The starting design was a 64-residue minibinder that sat with its second and third helices against the target, the probable endolytic peptidoglycan transglycosylase RlpA from Chitinophaga. All structures and binding effects here, however plausible, were computed rather than measured.

Target sequence: MLTGKAGREHTGDEVTVVVPEKKKETGARGVASYYADKFNGRLTANGEVFSNSKMTAAHNTLPLGTYVKVTNLRNGHSVIVRITDRLHRENTRIIDLTKAAARKLGFLTRGLTRVRVETI

Starting binder: EPEYDNMSADEIREMLRTMERSGLPIGETLLAILSQGRMSEKMLDRVLAVMDEEDARAAAEAAQ

Computed backbone of the complex, before any changes:
């Protein structure tokens, strides 16, 4: 598995003194969008029936069943959603939300926003 | 060099107006551009900032 996402071709040897105070950053940032309604009624990765009326989301690496707080970085609004699915296609998105969650976050009309995702 | 990464604020506004006039869903269109590597996330932040400015201007005008 390639974990060197940082793209550090510029830095050769990485000799790091690990600081004892290891902060686990749970607030990953990225682009969020939401599901189209055509997905209503399909099964998610955890076997649940998908509905855009629920407070759930897709994420590629967090365990299914994880609750996360999603903050819209453009307006500061937050919601809590449960991860039930994996992202359906290759993209740069960190999370896909239901329309209900996107509406509460205030980005339904725009279709996308920048978010912070924190595990609870 | 992403195709969209050198836009000025005026060019961003015109891009957004073109999407609107064409009936394109702005969010899905921007996501497609991002997924194709034609815009960076840094440039997306600038696009979102322009959209915030336009929303604020529209809200101020509606309050007149």
């Amino acid at each position: 598995m390639l974990t060197g996402k940082a793209g550090r071709e510029h830095t050769g040897d990485e000799v790091t003194v690990v600081v004892p105070e290891k902060k686990k950053e749970t607030g990953a940032r990225g682009v969020a969008s939401y599901y189209a309604d055509k997905f209503n009624g399909r099964l998610t990765a955890n076997g649940e029936v998908f509905s855009n009326s629920k407070m759930t989301a897709a994420h590629n690496t967090l365990p299914l069943g994880t609750y996360v707080k999603v903050t819209n970085l453009r307006n500061g609004h937050s919601v809590i959603v449960r991860i039930t699915d994996r992202l359906h296609r290759e993209n740069t998105r960190i999370i896909d939300l239901t329309k209900a969650a996107a509406r509460k976050l205030g980005f339904l009309t725009r279709g996308l926003t920048r978010v912070r995702v924190e595990t609870i | 060099e992403p195709e969209y990464d050198n836009m000025s604020a005026d060019e961003i506004r015109e891009m957004l107006r073109t999407m609107e006039r064409s009936g394109l869903p702005i969010g899905e269109t921007l996501l497609a551009i991002l997924s194709q590597g034609r815009m960076s996330e840094k440039m997306l932040d600038r696009v979102l900032a322009v959209m915030d400015e336009e929303d604020a201007r529209a809200a101020a005008e509606a309050a007149q």

On binder helix 2, G27 made a backbone hydrogen bond to target R110, while L30 and L31 lay against target L112. On helix 3, L44 covered target V31 and L112, and L48 and M51 leaned on target arginines. The binder's acidic E41, D45, D52 and D55 formed salt bridges across those same arginines, R74, R110 and R114.

## Mutant 1: E41R and L44Y

In the model, E41R with L44Y appeared to leave the binder far worse at binding. E41 had paired with target R114, and L44 had rested on target V31 and L112. The mutant could not be placed reliably. Charge repulsion and crowding by tyrosine were both plausible causes.

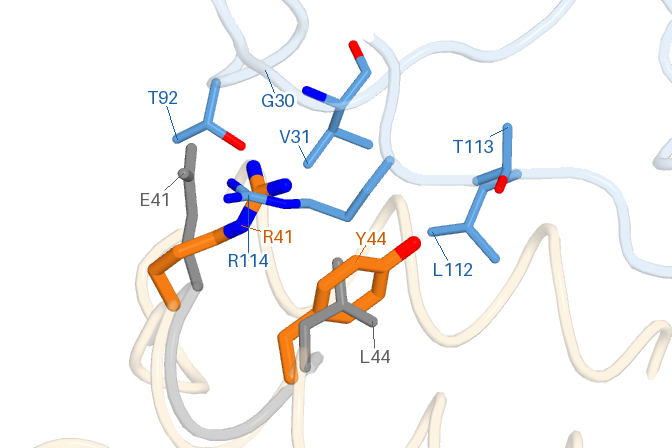
E41R and L44Y laid onto the earlier pose, with old side chains gray, new ones orange, and target G30, V31, T92, L112, T113 and R114 blue. Throughout, dashed lines are the polar contacts of just the one model drawn; some don't hold up in repeat predictions, and the text doesn't count them.

## Mutant 2: L30I and L31F

Computed against the current lead, L30I with L31F came out strongly negative for binding. Both leucines had touched target L112, with L31 also reaching S33 and R93. No dependable complex emerged. A beta-branched residue or a rigid ring may have fitted this patch poorly, but the pairing hid which mattered.

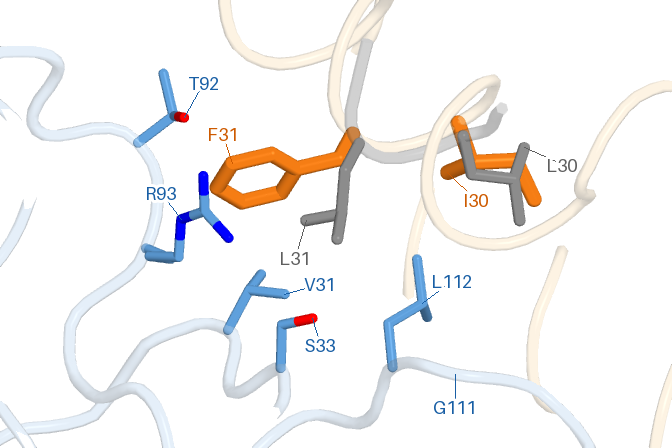
L30I and L31F beside target V31, S33, T92, R93, G111 and L112.

## Mutant 3: L44F

L44F gave a binder predicted to be much poorer than the current lead. Leucine had sat on the hydrophobic target pair V31 and L112, whereas the phenylalanine version found no convincing position. Since both side chains are nonpolar, the likely trouble was size or shape.

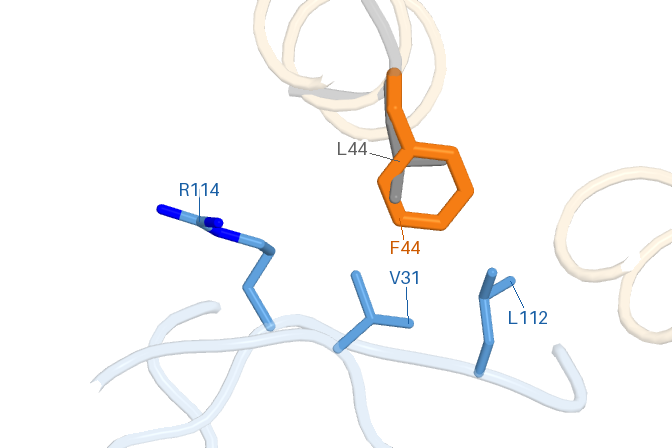
L44F laid onto the earlier pose, with target V31, L112 and R114.

## Mutant 4: E41R and M51Y

Relative to the current lead, E41R with M51Y made the modelled interaction far weaker. Arginine again replaced an acid facing target R114, and a stiff ring replaced the flexible methionine lying along target R110. Either could have been responsible, and the docking was too uncertain to show new contacts.

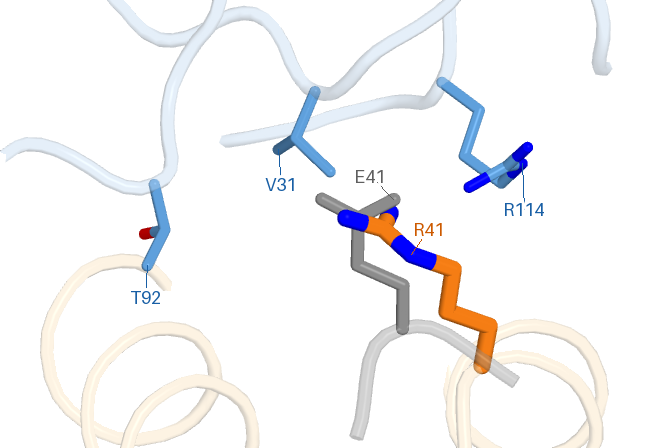
E41R with target V31, T92 and R114.

## Mutant 5: I26T and L31A

The combination of I26T and L31A badly underperformed the current lead in the prediction. I26 had only grazed target R110, while L31 had nestled among target S33, R93 and L112. Both changes removed nonpolar bulk, which may be why no clear binding arrangement remained.

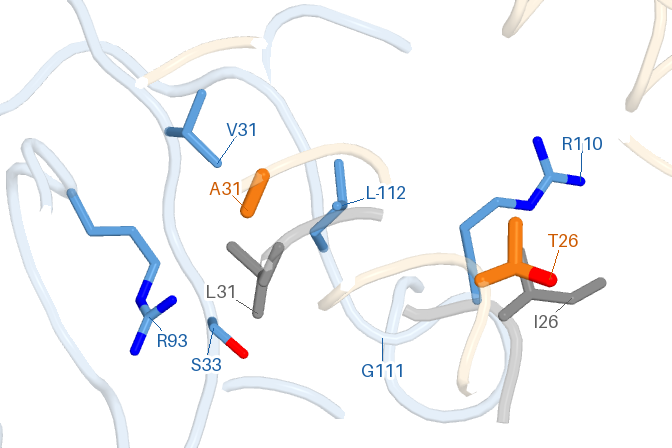
I26T and L31A near target V31, S33, R93, R110, G111 and L112.

## Mutant 6: M39L

In the model, M39L appeared to leave the binder worse at binding. Neither side chain at this loop position touched the target steadily, but nearby binder E41 lost its packing against target V31. The effect may have been indirect, through how the loop positioned helix 3.

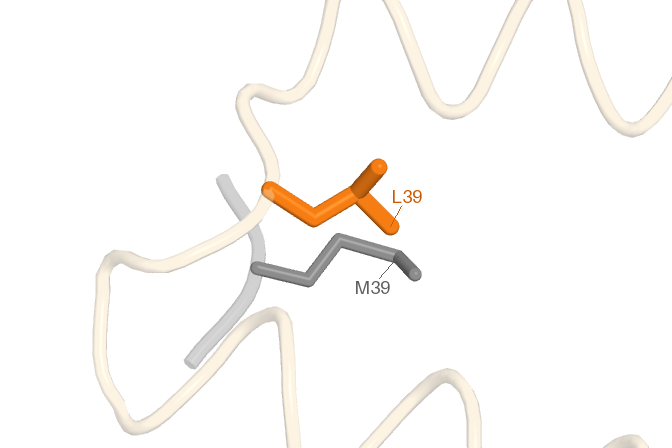
M39L, with no target residue close enough to be drawn.

## Mutant 7: L48F

For L48F, the computed result against the current lead was heavily negative. L48 had lain against target R74 and R114; arginine offers a nonpolar stem as well as a charged tip. The mutant had no trustworthy placement, perhaps because the ring was too bulky there.

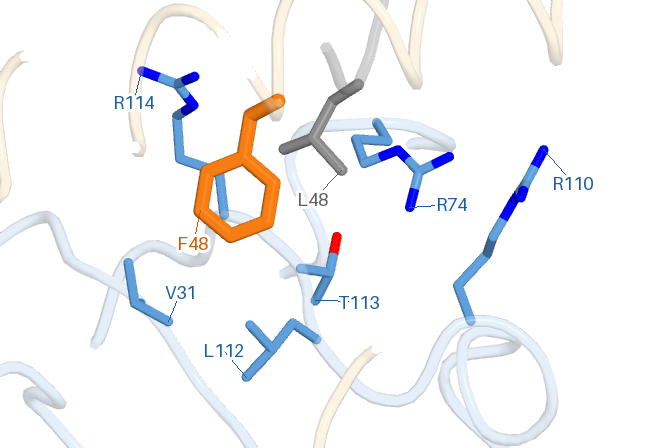
L48F among target V31, R74, R110, L112, T113 and R114.

## Mutant 8: L31M and E41Q

With L31M and E41Q, the design was expected to bind far more poorly than the current lead. Glutamine removed the charge behind the salt bridge to target R114, and methionine reshaped the side chain that had met target S33, R93 and L112. With no reliable complex, neither change could be singled out.

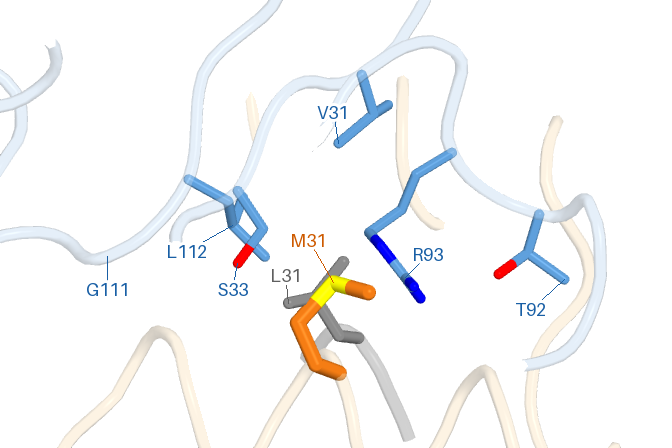
L31M with target V31, S33, T92, R93, G111 and L112.

## Mutant 9: L48V

Compared with the current lead, L48V greatly weakened the predicted interaction. Where the binder sat became uncertain. Valine may have fallen short of target R74 and R114, and it also suits helices less well. Together with L48F, this suggested a narrow preference for leucine's shape.

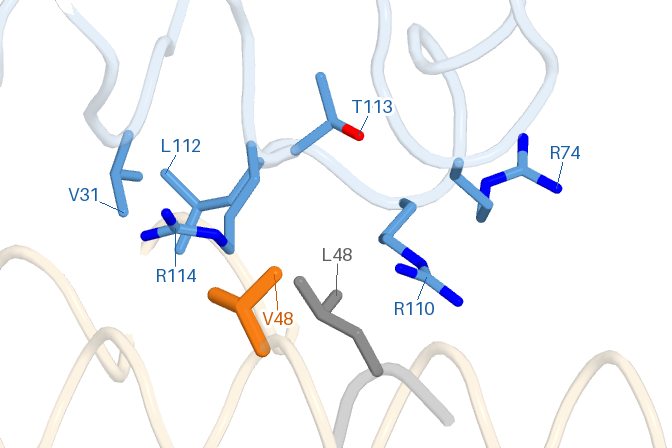
L48V among target V31, R74, R110, L112, T113 and R114.

## Mutant 10: L31K

L31K fell far behind the current lead in predicted binding. It put a positive charge where leucine had contacted target L112 and the already positive R93. That mismatch was a reasonable explanation, although the model settled on no arrangement that could confirm it.

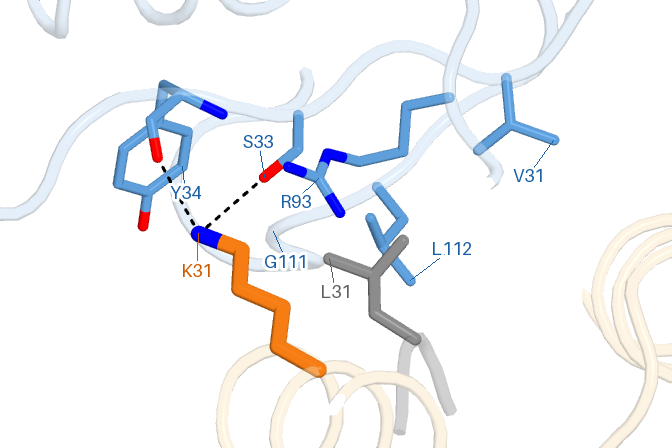
L31K beside target V31, S33, Y34, R93, G111 and L112.

## Mutant 11: L48I and D52E

As modelled, L48I with D52E left the binder much worse at binding. L48 had rested on target R74 and R114, and D52 had bridged target R74 and R110. Hydrophobicity and charge were preserved, yet no credible complex formed, suggesting that branching or reach mattered.

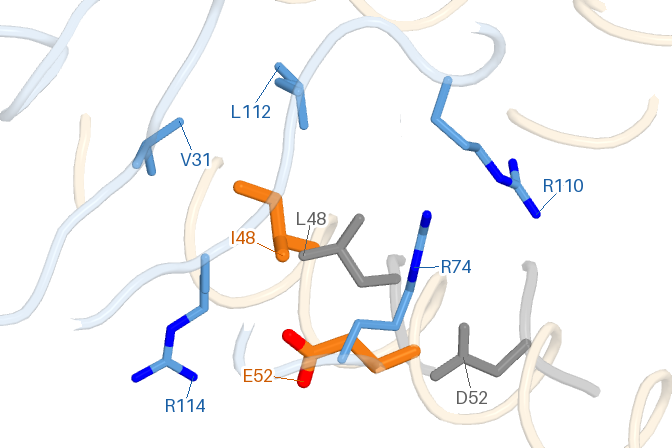
L48I and D52E with target V31, R74, R110, L112 and R114.

## Mutant 12: E41D and D55E

Computed against the current lead, E41D with D55E came out positive for binding. D41 gave up glutamate's contact with target V31 but kept the R114 salt bridge, adding packing and a backbone hydrogen bond with that arginine. E55 still paired with target R110. Elsewhere, binder L44 eased off target L112, and binder D45 and L48 stopped packing against R114.

The shorter acid's closer engagement of R114 may have helped, though neither change was tested alone. Both were carried forward.

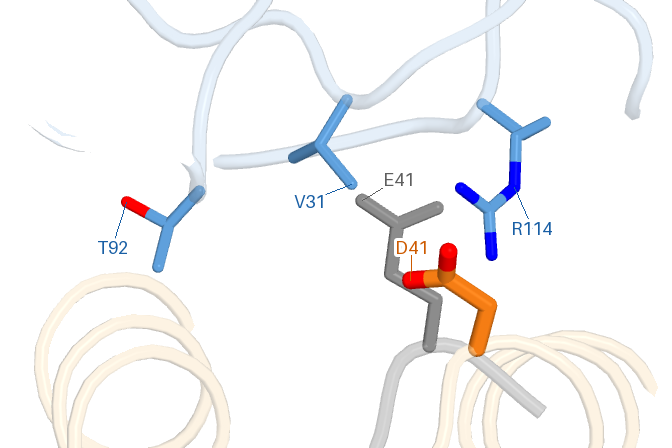
E41D with target V31, T92 and R114.

## Mutant 13: E1Q

E1Q gave a binder predicted to be better than the current lead. It removed a negative charge at the binder's N-terminus, but neither residue made steady contact with the target, so the contacts did not explain the gain. Q1 was kept alongside D41 and E55.

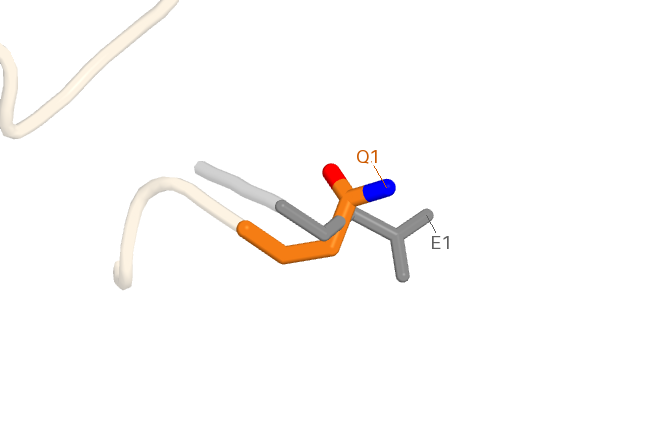
E1Q, with no target residue near enough to be drawn.

## Mutant 14: E20R

Relative to the current lead, E20R made the computed interaction far weaker. E20 sat on binder helix 1 without a lasting target contact, yet reversing its charge left the binder with no dependable placement. The interface contacts offered no explanation.

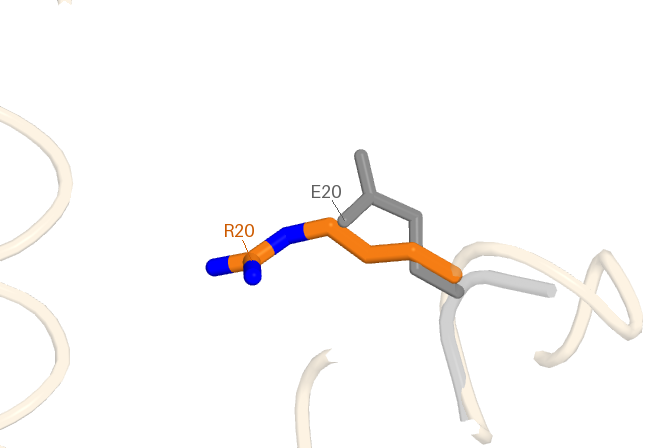
E20R, with no target residue within drawing range.

## Mutant 15: L44A

L44A underperformed the current lead by a wide predicted margin. By then, L44 only brushed target V31, L112 and R114. Alanine packed against V31 as the binder shifted, bringing binder L34 onto target R93 and L112, and binder L48 onto L112.

The move broke the hydrogen bond from binder G27 to target R110, along with D41's hydrogen bond and salt bridge to target R114. Leucine may have served as a spacer that kept those polar contacts aligned.

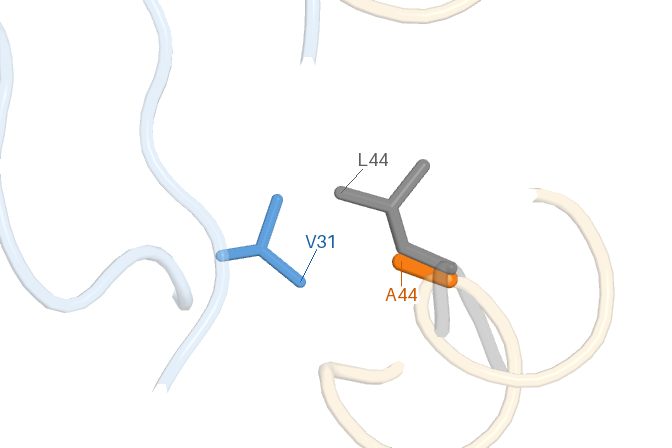
L44A with target V31, the old binder laid onto the new pose.

## Mutant 16: D52G and E55Q

In the model, D52G with E55Q appeared to leave the binder far worse at binding. D52 had paired with target R74 and R110, and E55 with R110. The mutant could not be docked with confidence. Losing those charges was a likely cause, and glycine may also have loosened helix 3.

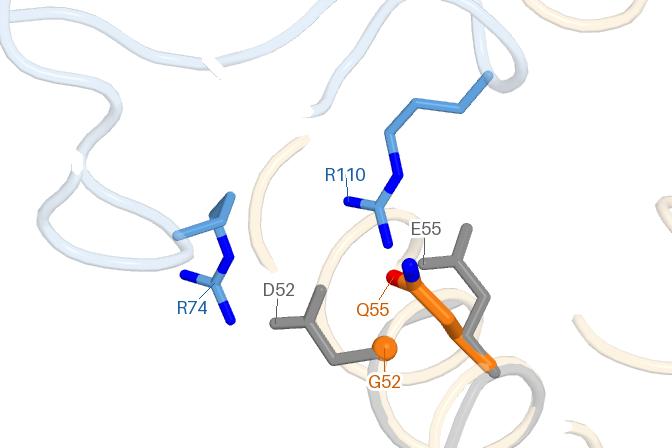
D52G and E55Q laid onto the earlier pose, with target R74 and R110.

## Mutant 17: L31V and A32E

For L31V with A32E, the computed result against the current lead was positive. The binder shifted: where L31 had met target R93 and L112, the valine lay against target Y34 and A36. A32 had lacked a steady partner, but E32 formed a salt bridge with target K38.

Binder G27 moved its backbone hydrogen bond from target R110 to T109, and binder E28 gained a backbone hydrogen bond with target Y34 and packing against K99. Binder L30 left target L112, and D41 lost its backbone hydrogen bond with target R114. The new seating probably repaid those losses, but neither change could take the credit alone. Both were kept.

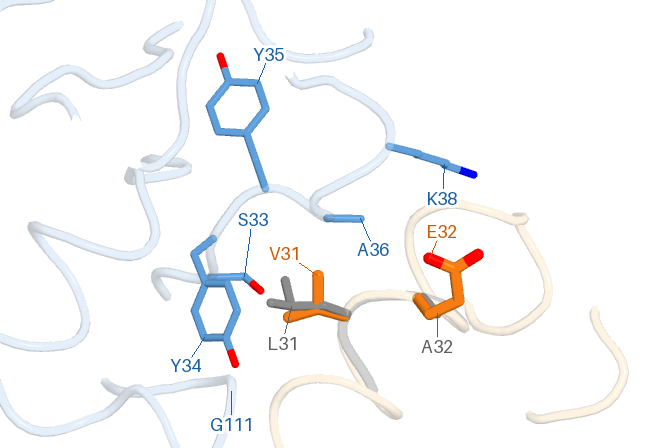
L31V and A32E with target S33, Y34, Y35, A36, K38 and G111, the old binder laid onto the new pose.

## What the predictions favored

The best design carried E1Q, L31V, A32E, E41D and D55E, and was predicted to bind far better than the start.

Final binder: QPEYDNMSADEIREMLRTMERSGLPIGETLVEILSQGRMSDKMLDRVLAVMDEEEARAAAEAAQ

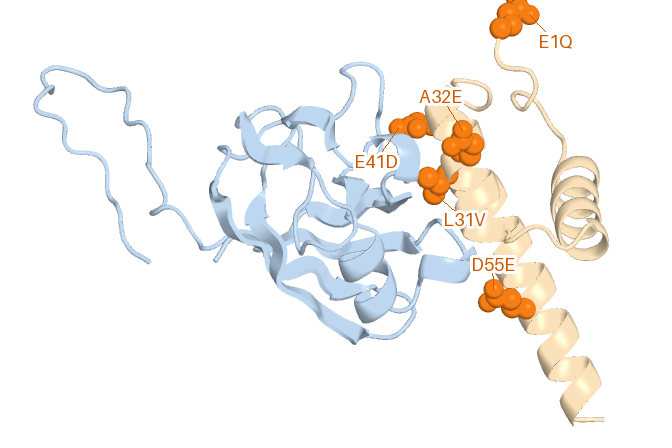
The whole final complex, with the target pale blue, the binder pale orange, and side chains that differ from the start as orange spheres.

The predictions favored acidic side chains facing this target's arginines and lysines. On binder helix 3, D41 ended up paired with target R93, D45 with R114, D52 with R110 and R114, and E55 with R74 and R110. On helix 2, E28 and E32 met target K99 and K38, supported by hydrogen bonds from binder G27 to the target T109 backbone and from binder S35 to K38.

Between these charges, the preference was for aliphatic side chains of the right shape. Binder L44 and L48 covered target V31 and L112, with binder V47 also on L112 and M51 along target R110. Binder position 31 was served by leucine in the original seating, or by valine together with E32 in the shifted one.

The models argued against aromatic or smaller replacements at binder positions 44 and 48, lysine at 31, and M39L or E20R outside the interface. Every mutant that removed an acid at 41, 52 or 55 also fared badly, though always with another change present, so the predictions favored keeping those positions negative.